# Design review: a nanobody against an integron gene cassette protein

The target is an integron gene cassette protein from an unclassified Sphingomonas; the chain shown may be one domain of it. The binder is a nanobody, a single antibody domain that reaches its target mainly through three loops, CDR1, CDR2 and CDR3. Structures and outcomes alike are computed: each result is a predicted change in binding, and none was measured.

Target sequence: MLRGKNFATGSAGPILSEIAARVSKIAGPGAGDAFLYAEADDGWVAPFVFKDLAESVAYRMLEEDTLCAELSGEILNLWYSAPPDQKWNAVIMTVSGNTFDARFQYAEGWDESEDEADRCNRMVKAKFGDKPITYPTDPL

Starting binder sequence: QVQLVESGGGLVQAGGSLRLSCAASGFYIFRSTDYWYRQAPGKEREWVAAITSRRKKPEYADSVKGRFTISRDNAKNTVYLQMNSLKPEDTAVYYCYVKLFREYWGQGTQVTVSA

Predicted complex (target, then binder):
């Protein structure tokens, strides 16, 4: 962890648990991990959810449905729960069975010239290596 | 499979307006980063405009600021470029470029601005 201080887990823990549950539900059943990368700001959130499969990582955030809206609301709750000097830019979460791991990225070190697709892609590659990302509409 | 199809190009006199559309199929642009690029004859392809989901405001090349507006309609799965106050130097093939883990380019649409 390169950050000097994270906001208190006591206020964030229940919200993180709610996020993990929604990520798991969106990602769907199966043995592989669920993975969330989400960026947030005042009044705004962009979640990306993936499911780890045997030979691929399946993208699971295809449209703005009820599950996406509920997840987005909880991520905004998490963002607003952070003190002003601890507002994060992105949250990264892995959900494995009944456990989860979450970490945050902050403004320090962000390259303002990098776009969201590049940042998301880097995080997926860091977690899953060269596994291809798939959409449900990809050929079997 | 993914396709990006541009439309709305054509011939217009200097000072006129055109609206380009880029309709996506095969995936949703809900979380993508969307761009317009252009390529004039004999020149390299250059960035024109971008819209992302995190930054609430679009970004533009200096040469088009104040004249062009990029926008997105998630319901129609379409990216737009409104081009106003067109100049002959805006003459180019305009390309839609969309990124979400993969990179997708459209086939391009010709814009010709006569003096």
């Amino acid at each position: 962890m390169l950050r000097g201080k994270n906001f208190a887990t006591g206020s964030a823990g229940p919200i993180l648990s709610e996020i993990a549950a929604r990520v798991s539900k969106i990602a769907g059943p199966g043995a592989g991990d669920a993975f969330l990368y989400a960026e947030a700001d005042d009044g705004w959130v962009a979640p990306f959810v993936f499911k780890d499969l045997a030979e691929s990582v399946a993208y699971r955030m295809l449209e703005e449905d009820t599950l996406c809206a509920e997840l987005s609301g909880e991520i905004l709750n998490l963002w607003y729960s952070a003190p002003p000097d601890q507002k994060w830019n992105a949250v990264i979460m892995t959900v494995s069975g009944n456990t989860f791991d979450a970490r945050f990225q902050y403004a320090e070190g962000w390259d303002e010239s990098e776009d969201e697709a590049d940042r998301c892609n880097r995080m997926v590659k860091a977690k899953f290596g060269d596994k291809p990302i798939t959409y449900p509409t990809d050929p079997l | 499979q993914v396709q990006l199809v541009e439309s709305g190009g054509g011939l217009v006199q200097a000072g006129g307006s055109l609206r380009l559309s880029c309709a996506a199929s095969g995936f949703y642009i809900f979380r993508s980063t969307d761009y317009w690029y252009r390529q004039a004859p004999g020149k390299e392809r250059e960035w024109v405009a971008a819209i992302t989901s995190r930054r609430k405001k679009p970004e533009y090349a200096d040469s088009v600021k104040g004249r062009f507006t990029i926008s997105r309609d998630n319901a129609k799965n379409t990216v737009y470029l409104q081009m106003n106050s067109l100049k002959p130097e805006d003459t180019a093939v305009y390309y839609c470029y969309v990124k979400l883990f993969r990179e997708y380019w459209g086939q391009g649409t010709q814009v010709t601005v006569s003096a």

Residues are numbered sequentially along each chain, not by an antibody scheme.

The site on the target combines two kinds of surface. One is greasy and aromatic, with Trp44, Phe48, Phe50, Tyr59 and Tyr135. The other is strongly acidic, with Glu39, Asp41, Glu63, Glu112 and the run from Glu114 to Asp118, broken by Ala117. Arg119 is a nearby positive charge. In the starting model, binder CDR1 lay near Glu63 and Phe48, CDR2 near Trp44 and Glu39, and CDR3 over Phe48, Tyr59 and Tyr135. Each round below was compared with the baseline, meaning the best design so far.

## 1. L100V

Binder Leu100, in CDR3, sat against target Phe48 and Tyr59, and its backbone hydrogen-bonded to Tyr135. The substitution kept a greasy side chain but shortened it.

The variant was predicted to bind worse, so the baseline stayed. The model gave no trustworthy placement for Val100, so its contacts cannot be read. Valine's smaller bulk may have filled the space beside the aromatic residues less well.

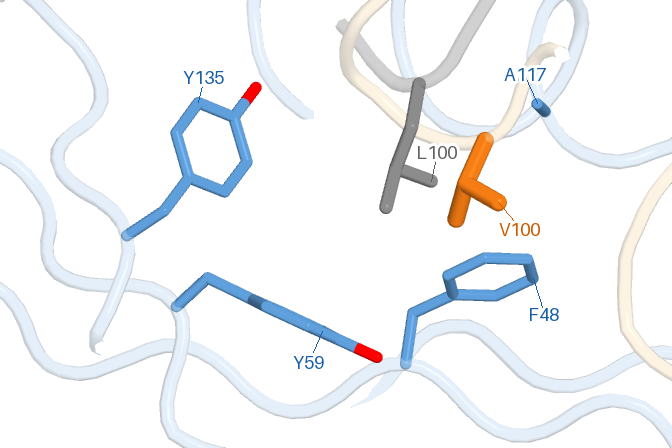
Close-up of L100V, with the old side chain in gray, the new one in orange and target residues, including Phe48, Tyr59 and Tyr135, in blue. The close-ups each come from a single predicted structure, whose polar contacts are dashed; some don't hold up in repeat predictions, and the text doesn't count them.

## 2. S32Y

Binder Ser32, in CDR1, had no steady contact with the target. Tyrosine put a large aromatic ring with a hydroxyl group in its place.

Computed binding went up, and S32Y joined the baseline. Tyr32 lay against target Phe48, Glu63 and Glu116 and hydrogen-bonded to Glu63. The pose also shifted: binder Arg31 gained a salt bridge with Glu63, while Gly26 lost its backbone hydrogen bond to Thr137. The likely reason is that tyrosine can meet a ring and an acid at once, though the shift may have contributed.

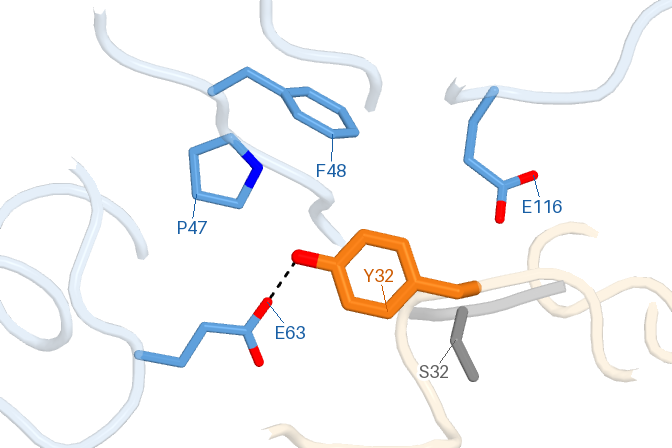
Close-up of S32Y, with target residues Pro47, Phe48, Glu63 and Glu116.

## 3. F27N + Y32R

Both substitutions were in CDR1. Binder Phe27 only grazed target Glu63 and Glu64, whereas Tyr32 held the contacts with Phe48, Glu63 and Glu116 described above. The pair replaced one aromatic residue with a small polar one and the other with a positive charge.

This pair ranked far lower in silico, and the baseline was kept. Neither new residue could be placed with confidence. Arginine might have been expected to suit the acids, so loss of the tyrosine ring is a plausible cause, but the pair does not separate the two effects.

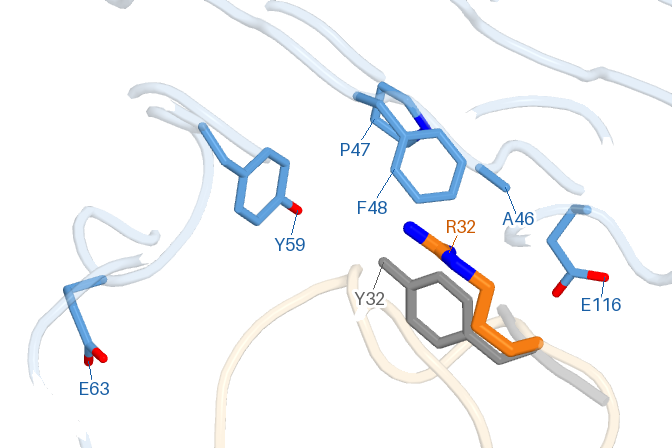
Close-up of Y32R, with target residues including Phe48, Glu63 and Glu116.

## 4. T33L + K99R

Binder Thr33, in CDR1, hydrogen-bonded to target Glu116 through both its backbone and its side chain. Lys99, in CDR3, lay against Ala117 and formed a salt bridge with Asp118. Leucine removed a polar group; arginine kept the positive charge in a larger side chain.

The double variant was far inferior by the computed score and was set aside. With no reliable pose, the contacts do not explain the drop. Leucine cannot replace the threonine side chain's hydrogen bond, which may account for part of it, but the cost of K99R remains unknown.

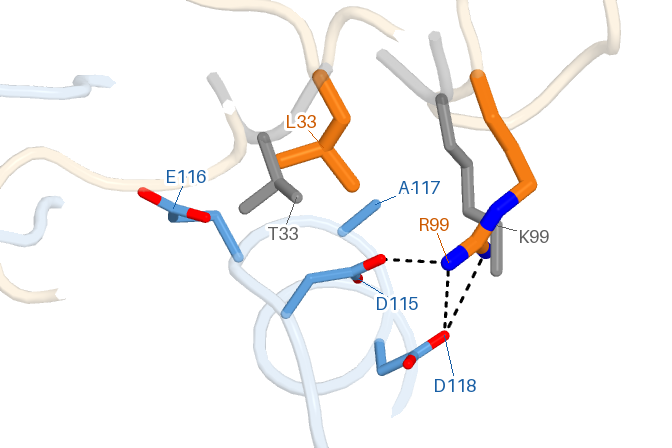
Close-up of T33L and K99R, with target residues Asp115, Glu116, Ala117 and Asp118.

## 5. F30W

Binder Phe30, in CDR1, hydrogen-bonded through its backbone to target Trp44. Tryptophan offered a larger aromatic side chain.

Predicted binding was essentially level, and the baseline was left as it was. Trp30 kept the same backbone bond. Elsewhere, Phe27 gained contact with Glu63 and Arg102 a hydrogen bond to Thr137, while Tyr28 lost its backbone bond to Glu63. Since the listed contact at position 30 comes from the backbone, a change of side chain may matter little there.

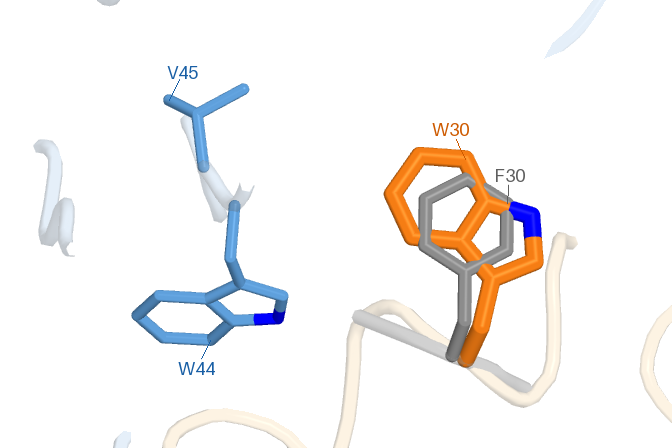
Close-up of F30W, with target residues Trp44 and Val45.

## 6. R31E

Binder Arg31, in CDR1, was busy: a salt bridge with target Glu63, side-chain hydrogen bonds to Ser72 and the backbone of Val45, and contact with Pro47. Glutamate reversed its charge.

The substitution was predicted to bind far worse, and Arg31 was retained. No dependable pose emerged for Glu31. The simplest inference is repulsion, with a negative side chain facing Glu63 where a positive one had paired with it.

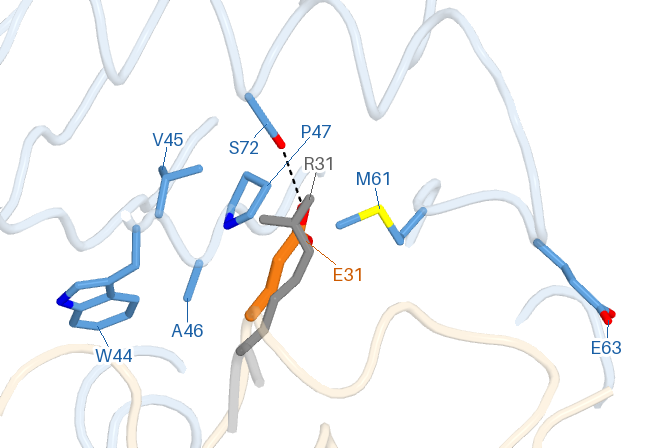
Close-up of R31E, with target residues including Val45, Pro47, Glu63 and Ser72.

## 7. Y28M + Y32R

Binder Tyr28, in CDR1, rested against target Glu63 and hydrogen-bonded to it through its backbone. Tyr32 touched Phe48, Glu63 and Glu116. Methionine replaced the first ring with a flexible, greasy chain, and arginine replaced the second.

Computed binding went down sharply, leaving the baseline unchanged. Neither residue was confidently placed. This was the second pair containing Y32R to fall far behind, which strengthens the suspicion that the Tyr32 ring matters, although Y32R was never tested alone.

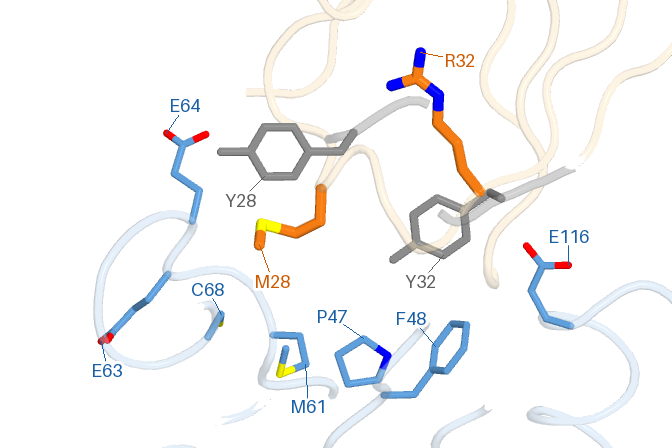
Close-up of Y28M and Y32R, with target residues including Phe48, Glu63, Glu64 and Glu116.

## 8. L100D

In the shifted pose, binder Leu100 made only light contact with target Phe48 and Ala117. Aspartate replaced its greasy side chain with a negative charge.

The variant underperformed by a wide margin in silico and was not carried forward. Its pose was too uncertain to show new contacts. A negative charge is a poor match for a greasy patch bordered by acids, which probably explains the loss.

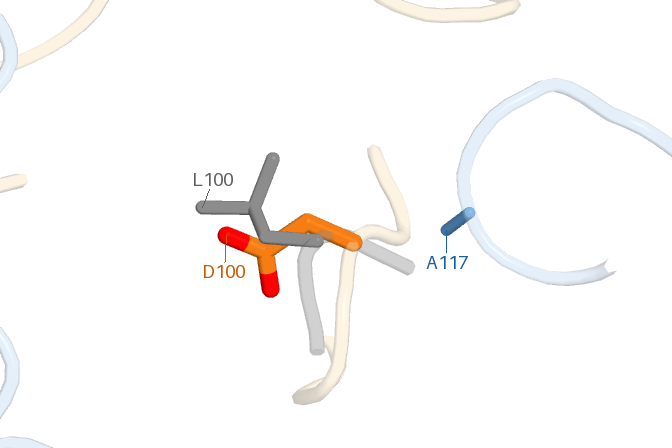
Close-up of L100D, with target residue Ala117.

## 9. G26Y + S53Y

Binder Gly26, in CDR1, just brushed target Glu64. Ser53, in CDR2, lay against Trp44. Both small residues became tyrosine.

The pair was predicted to bind far worse, so the baseline stood. Neither tyrosine had a confident position. Two bulky rings may not have fitted where small residues had been, but the pair does not show which one did the harm.

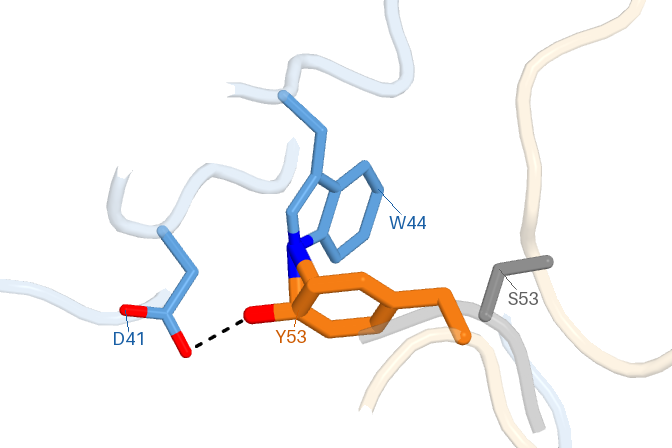
Close-up of S53Y, with target residues Asp41 and Trp44.

## 10. S53G + F101L

Binder Ser53 still lay against target Trp44. Phe101, in CDR3, touched Tyr59 and Tyr135 and hydrogen-bonded to Tyr135 through its backbone. Glycine removed the serine side chain, and leucine replaced a ring with a smaller greasy group.

The pair ranked far higher by the computed score and became the new baseline. Gly53 formed a backbone hydrogen bond to Trp44. Leu101 kept its backbone bond to Tyr135 and now touched Phe48, Phe50, Tyr59, Cys120 and Tyr135. Leucine's smaller size may have let it nestle among these residues, but the gain belongs to the pair.

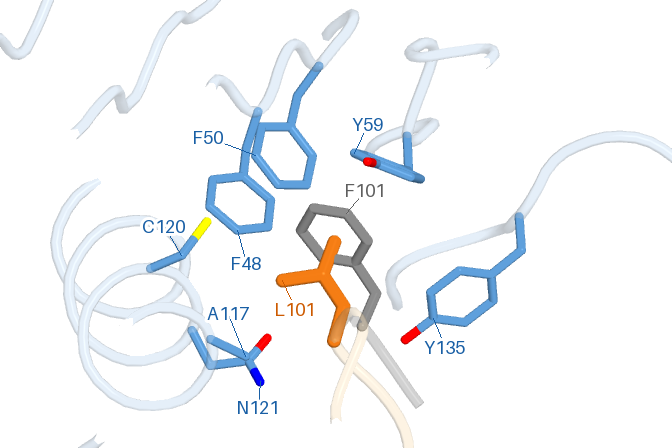
Close-up of F101L, with target residues including Phe48, Phe50, Tyr59, Cys120 and Tyr135.

## 11. Y28L + T33D

Binder Tyr28 lay against target Glu63 and Glu64, and Thr33 hydrogen-bonded to Glu116 through both backbone and side chain. Leucine removed a ring, while aspartate introduced a negative charge.

In silico, this variant was far inferior to the baseline, which did not change. No clear pose was available for either residue. Aspartate beside Glu116 would be expected to repel it, though Y28L may also have contributed.

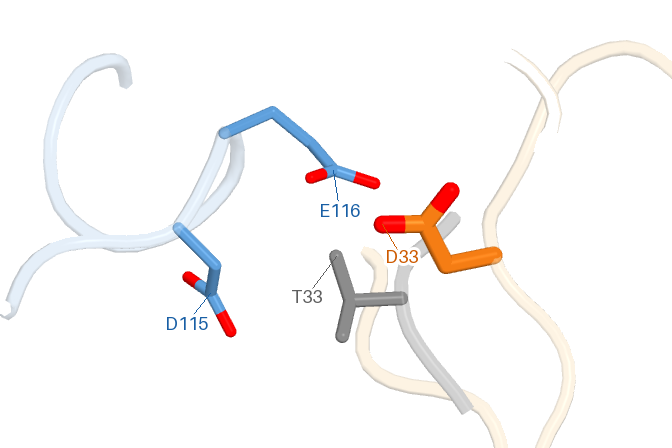
Close-up of T33D, with target residues Asp115 and Glu116.

## 12. R55H

Binder Arg55, in CDR2, formed a salt bridge with target Asp41. Histidine is shorter and usually carries less positive charge.

Predicted binding fell, and Arg55 stayed. His55 scarcely reached Asp41, and the salt bridge was gone. Gly53 gained a backbone hydrogen bond to Glu116, but Phe27 lost contact with Glu63 and Tyr32 with Glu116. Losing the charge pair is the likeliest reason.

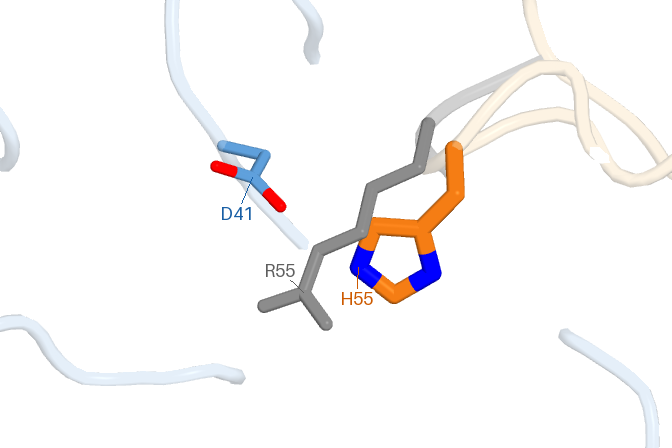
Close-up of R55H, with target residue Asp41.

## 13. R31F

Binder Arg31 still held its salt bridge with target Glu63, along with hydrogen bonds to Ser72 and the backbones of Val45 and Trp44, the last through its own backbone. Phenylalanine exchanged charge for a greasy ring.

The model predicted far worse binding, and the baseline was kept. Phe31 did find neighbors in Pro47, Leu62, Cys68 and Ser72, but the pose shifted and Tyr32 lost its contacts with Glu63. New greasy contact evidently did not make up for arginine's charged and polar ones.

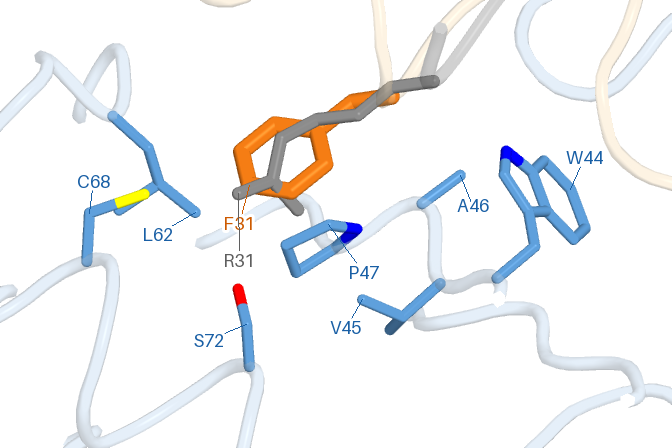
Close-up of R31F, with target residues including Pro47, Leu62, Cys68 and Ser72.

## 14. T52R + P58T

Neither binder Thr52 nor Pro58, both in CDR2, had a steady contact with the target. Arginine added length and positive charge at 52; threonine added a small polar side chain at 58.

This pair outperformed the baseline in silico and replaced it. The Arg52 side chain hydrogen-bonded to the backbones of Glu112 and Glu114, although it also came near the like charge of Arg119. Thr58 still touched nothing steadily. Gly53's backbone bond moved from Trp44 to Glu116. The contacts point to Arg52 in its acidic surroundings as the likelier source of the gain, but P58T was not tested separately.

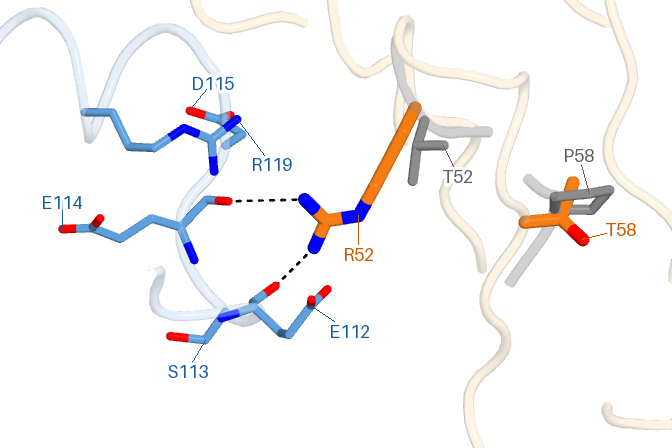
Close-up of T52R and P58T, with target residues including Glu112, Glu114 and Arg119.

## 15. R54Y

Binder Arg54, in CDR2, formed salt bridges with target Glu39 and Asp41, hydrogen-bonded to the backbones of Ala40 and Asn89, and lay against Trp44 and Trp110. Tyrosine kept a large side chain but gave up the charge.

Computed binding went down, so Arg54 remained. Tyr54 still touched Asp41 and Trp44, but the salt bridges and backbone bonds were absent. An aromatic ring could apparently cover part of this surface without answering its acids.

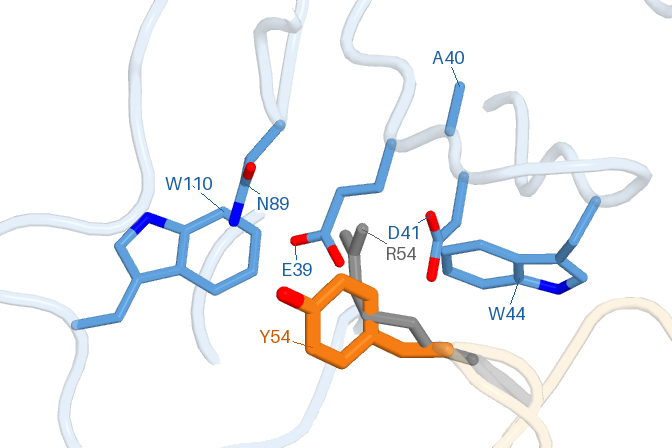
Close-up of R54Y, with target residues including Glu39, Asp41, Trp44 and Trp110.

## 16. R31S + R102I

Binder Arg31 paired with target Glu63, hydrogen-bonded to Ser72 and touched Ala46 and Pro47. Arg102, in CDR3, lay against Tyr135. Both arginines gave way to uncharged residues, one small and polar, the other greasy.

The double substitution was predicted to bind worse and was not adopted. Ser31 hydrogen-bonded to the backbone of Val45 and, through its own backbone, to Trp44, but had no salt bridge with Glu63. Ile102 still met Tyr135. The lost charge pair at 31 is a reasonable suspect, though R102I may have played a part.

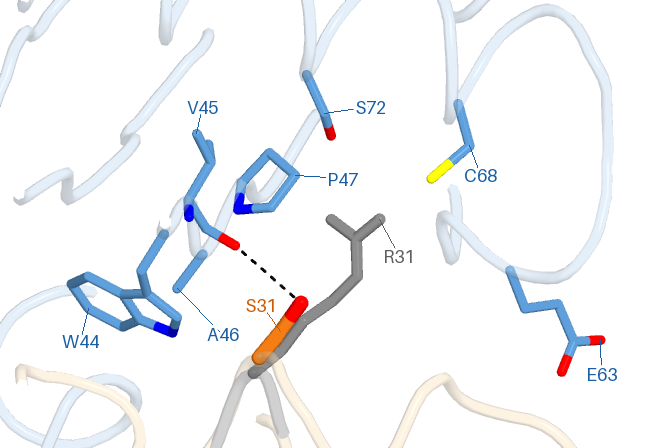
Close-up of R31S, with target residues including Val45, Ala46, Glu63 and Ser72.

## The best design and what this target wants

The best design overall was the baseline set in round 14, carrying S32Y, S53G, F101L, T52R and P58T. It was predicted to bind far better than the starting nanobody.

Final binder sequence: QVQLVESGGGLVQAGGSLRLSCAASGFYIFRYTDYWYRQAPGKEREWVAAIRGRRKKTEYADSVKGRFTISRDNAKNTVYLQMNSLKPEDTAVYYCYVKLLREYWGQGTQVTVSA

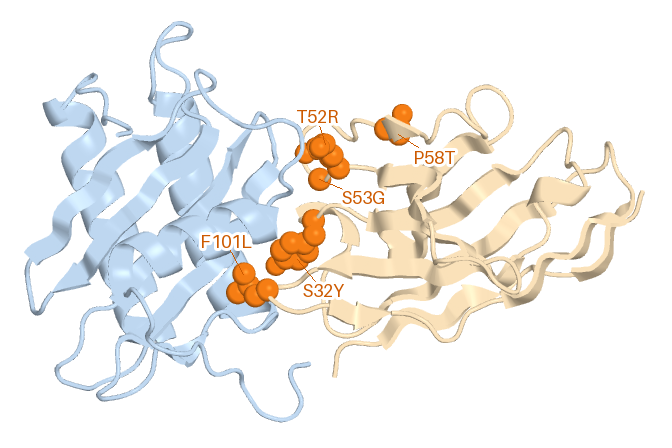
The whole final complex, with the target in pale blue, the binder in pale orange and the side chains that differ from the start as orange spheres.

The predictions favor a binder that sets positive charge against the target's acids and fits greasy side chains among its aromatic residues. Arginine did best at 31, 54 and 55, where it met Glu63, Glu39 and Asp41; every replacement tried there ranked lower, although R31S was tested only alongside R102I. Arg52 looks useful near Glu112 and Glu114, with the reservation that it arrived with P58T.

Tyrosine suited position 32, where it touched Phe48 and bonded to Glu63. In CDR3, Leu100 was favored over valine and aspartate, and Leu101 over phenylalanine when paired with S53G. Position 30 accepted phenylalanine or tryptophan about equally.

Thr33, with its two hydrogen bonds to Glu116, and Lys99, with its salt bridges to Asp115 and Asp118, are best kept, but changes there were tried only in pairs. The clearest thing to avoid is new negative charge facing the acids, as with R31E and L100D. Bulk at 26 and 53 also looks risky, though those two were enlarged only together.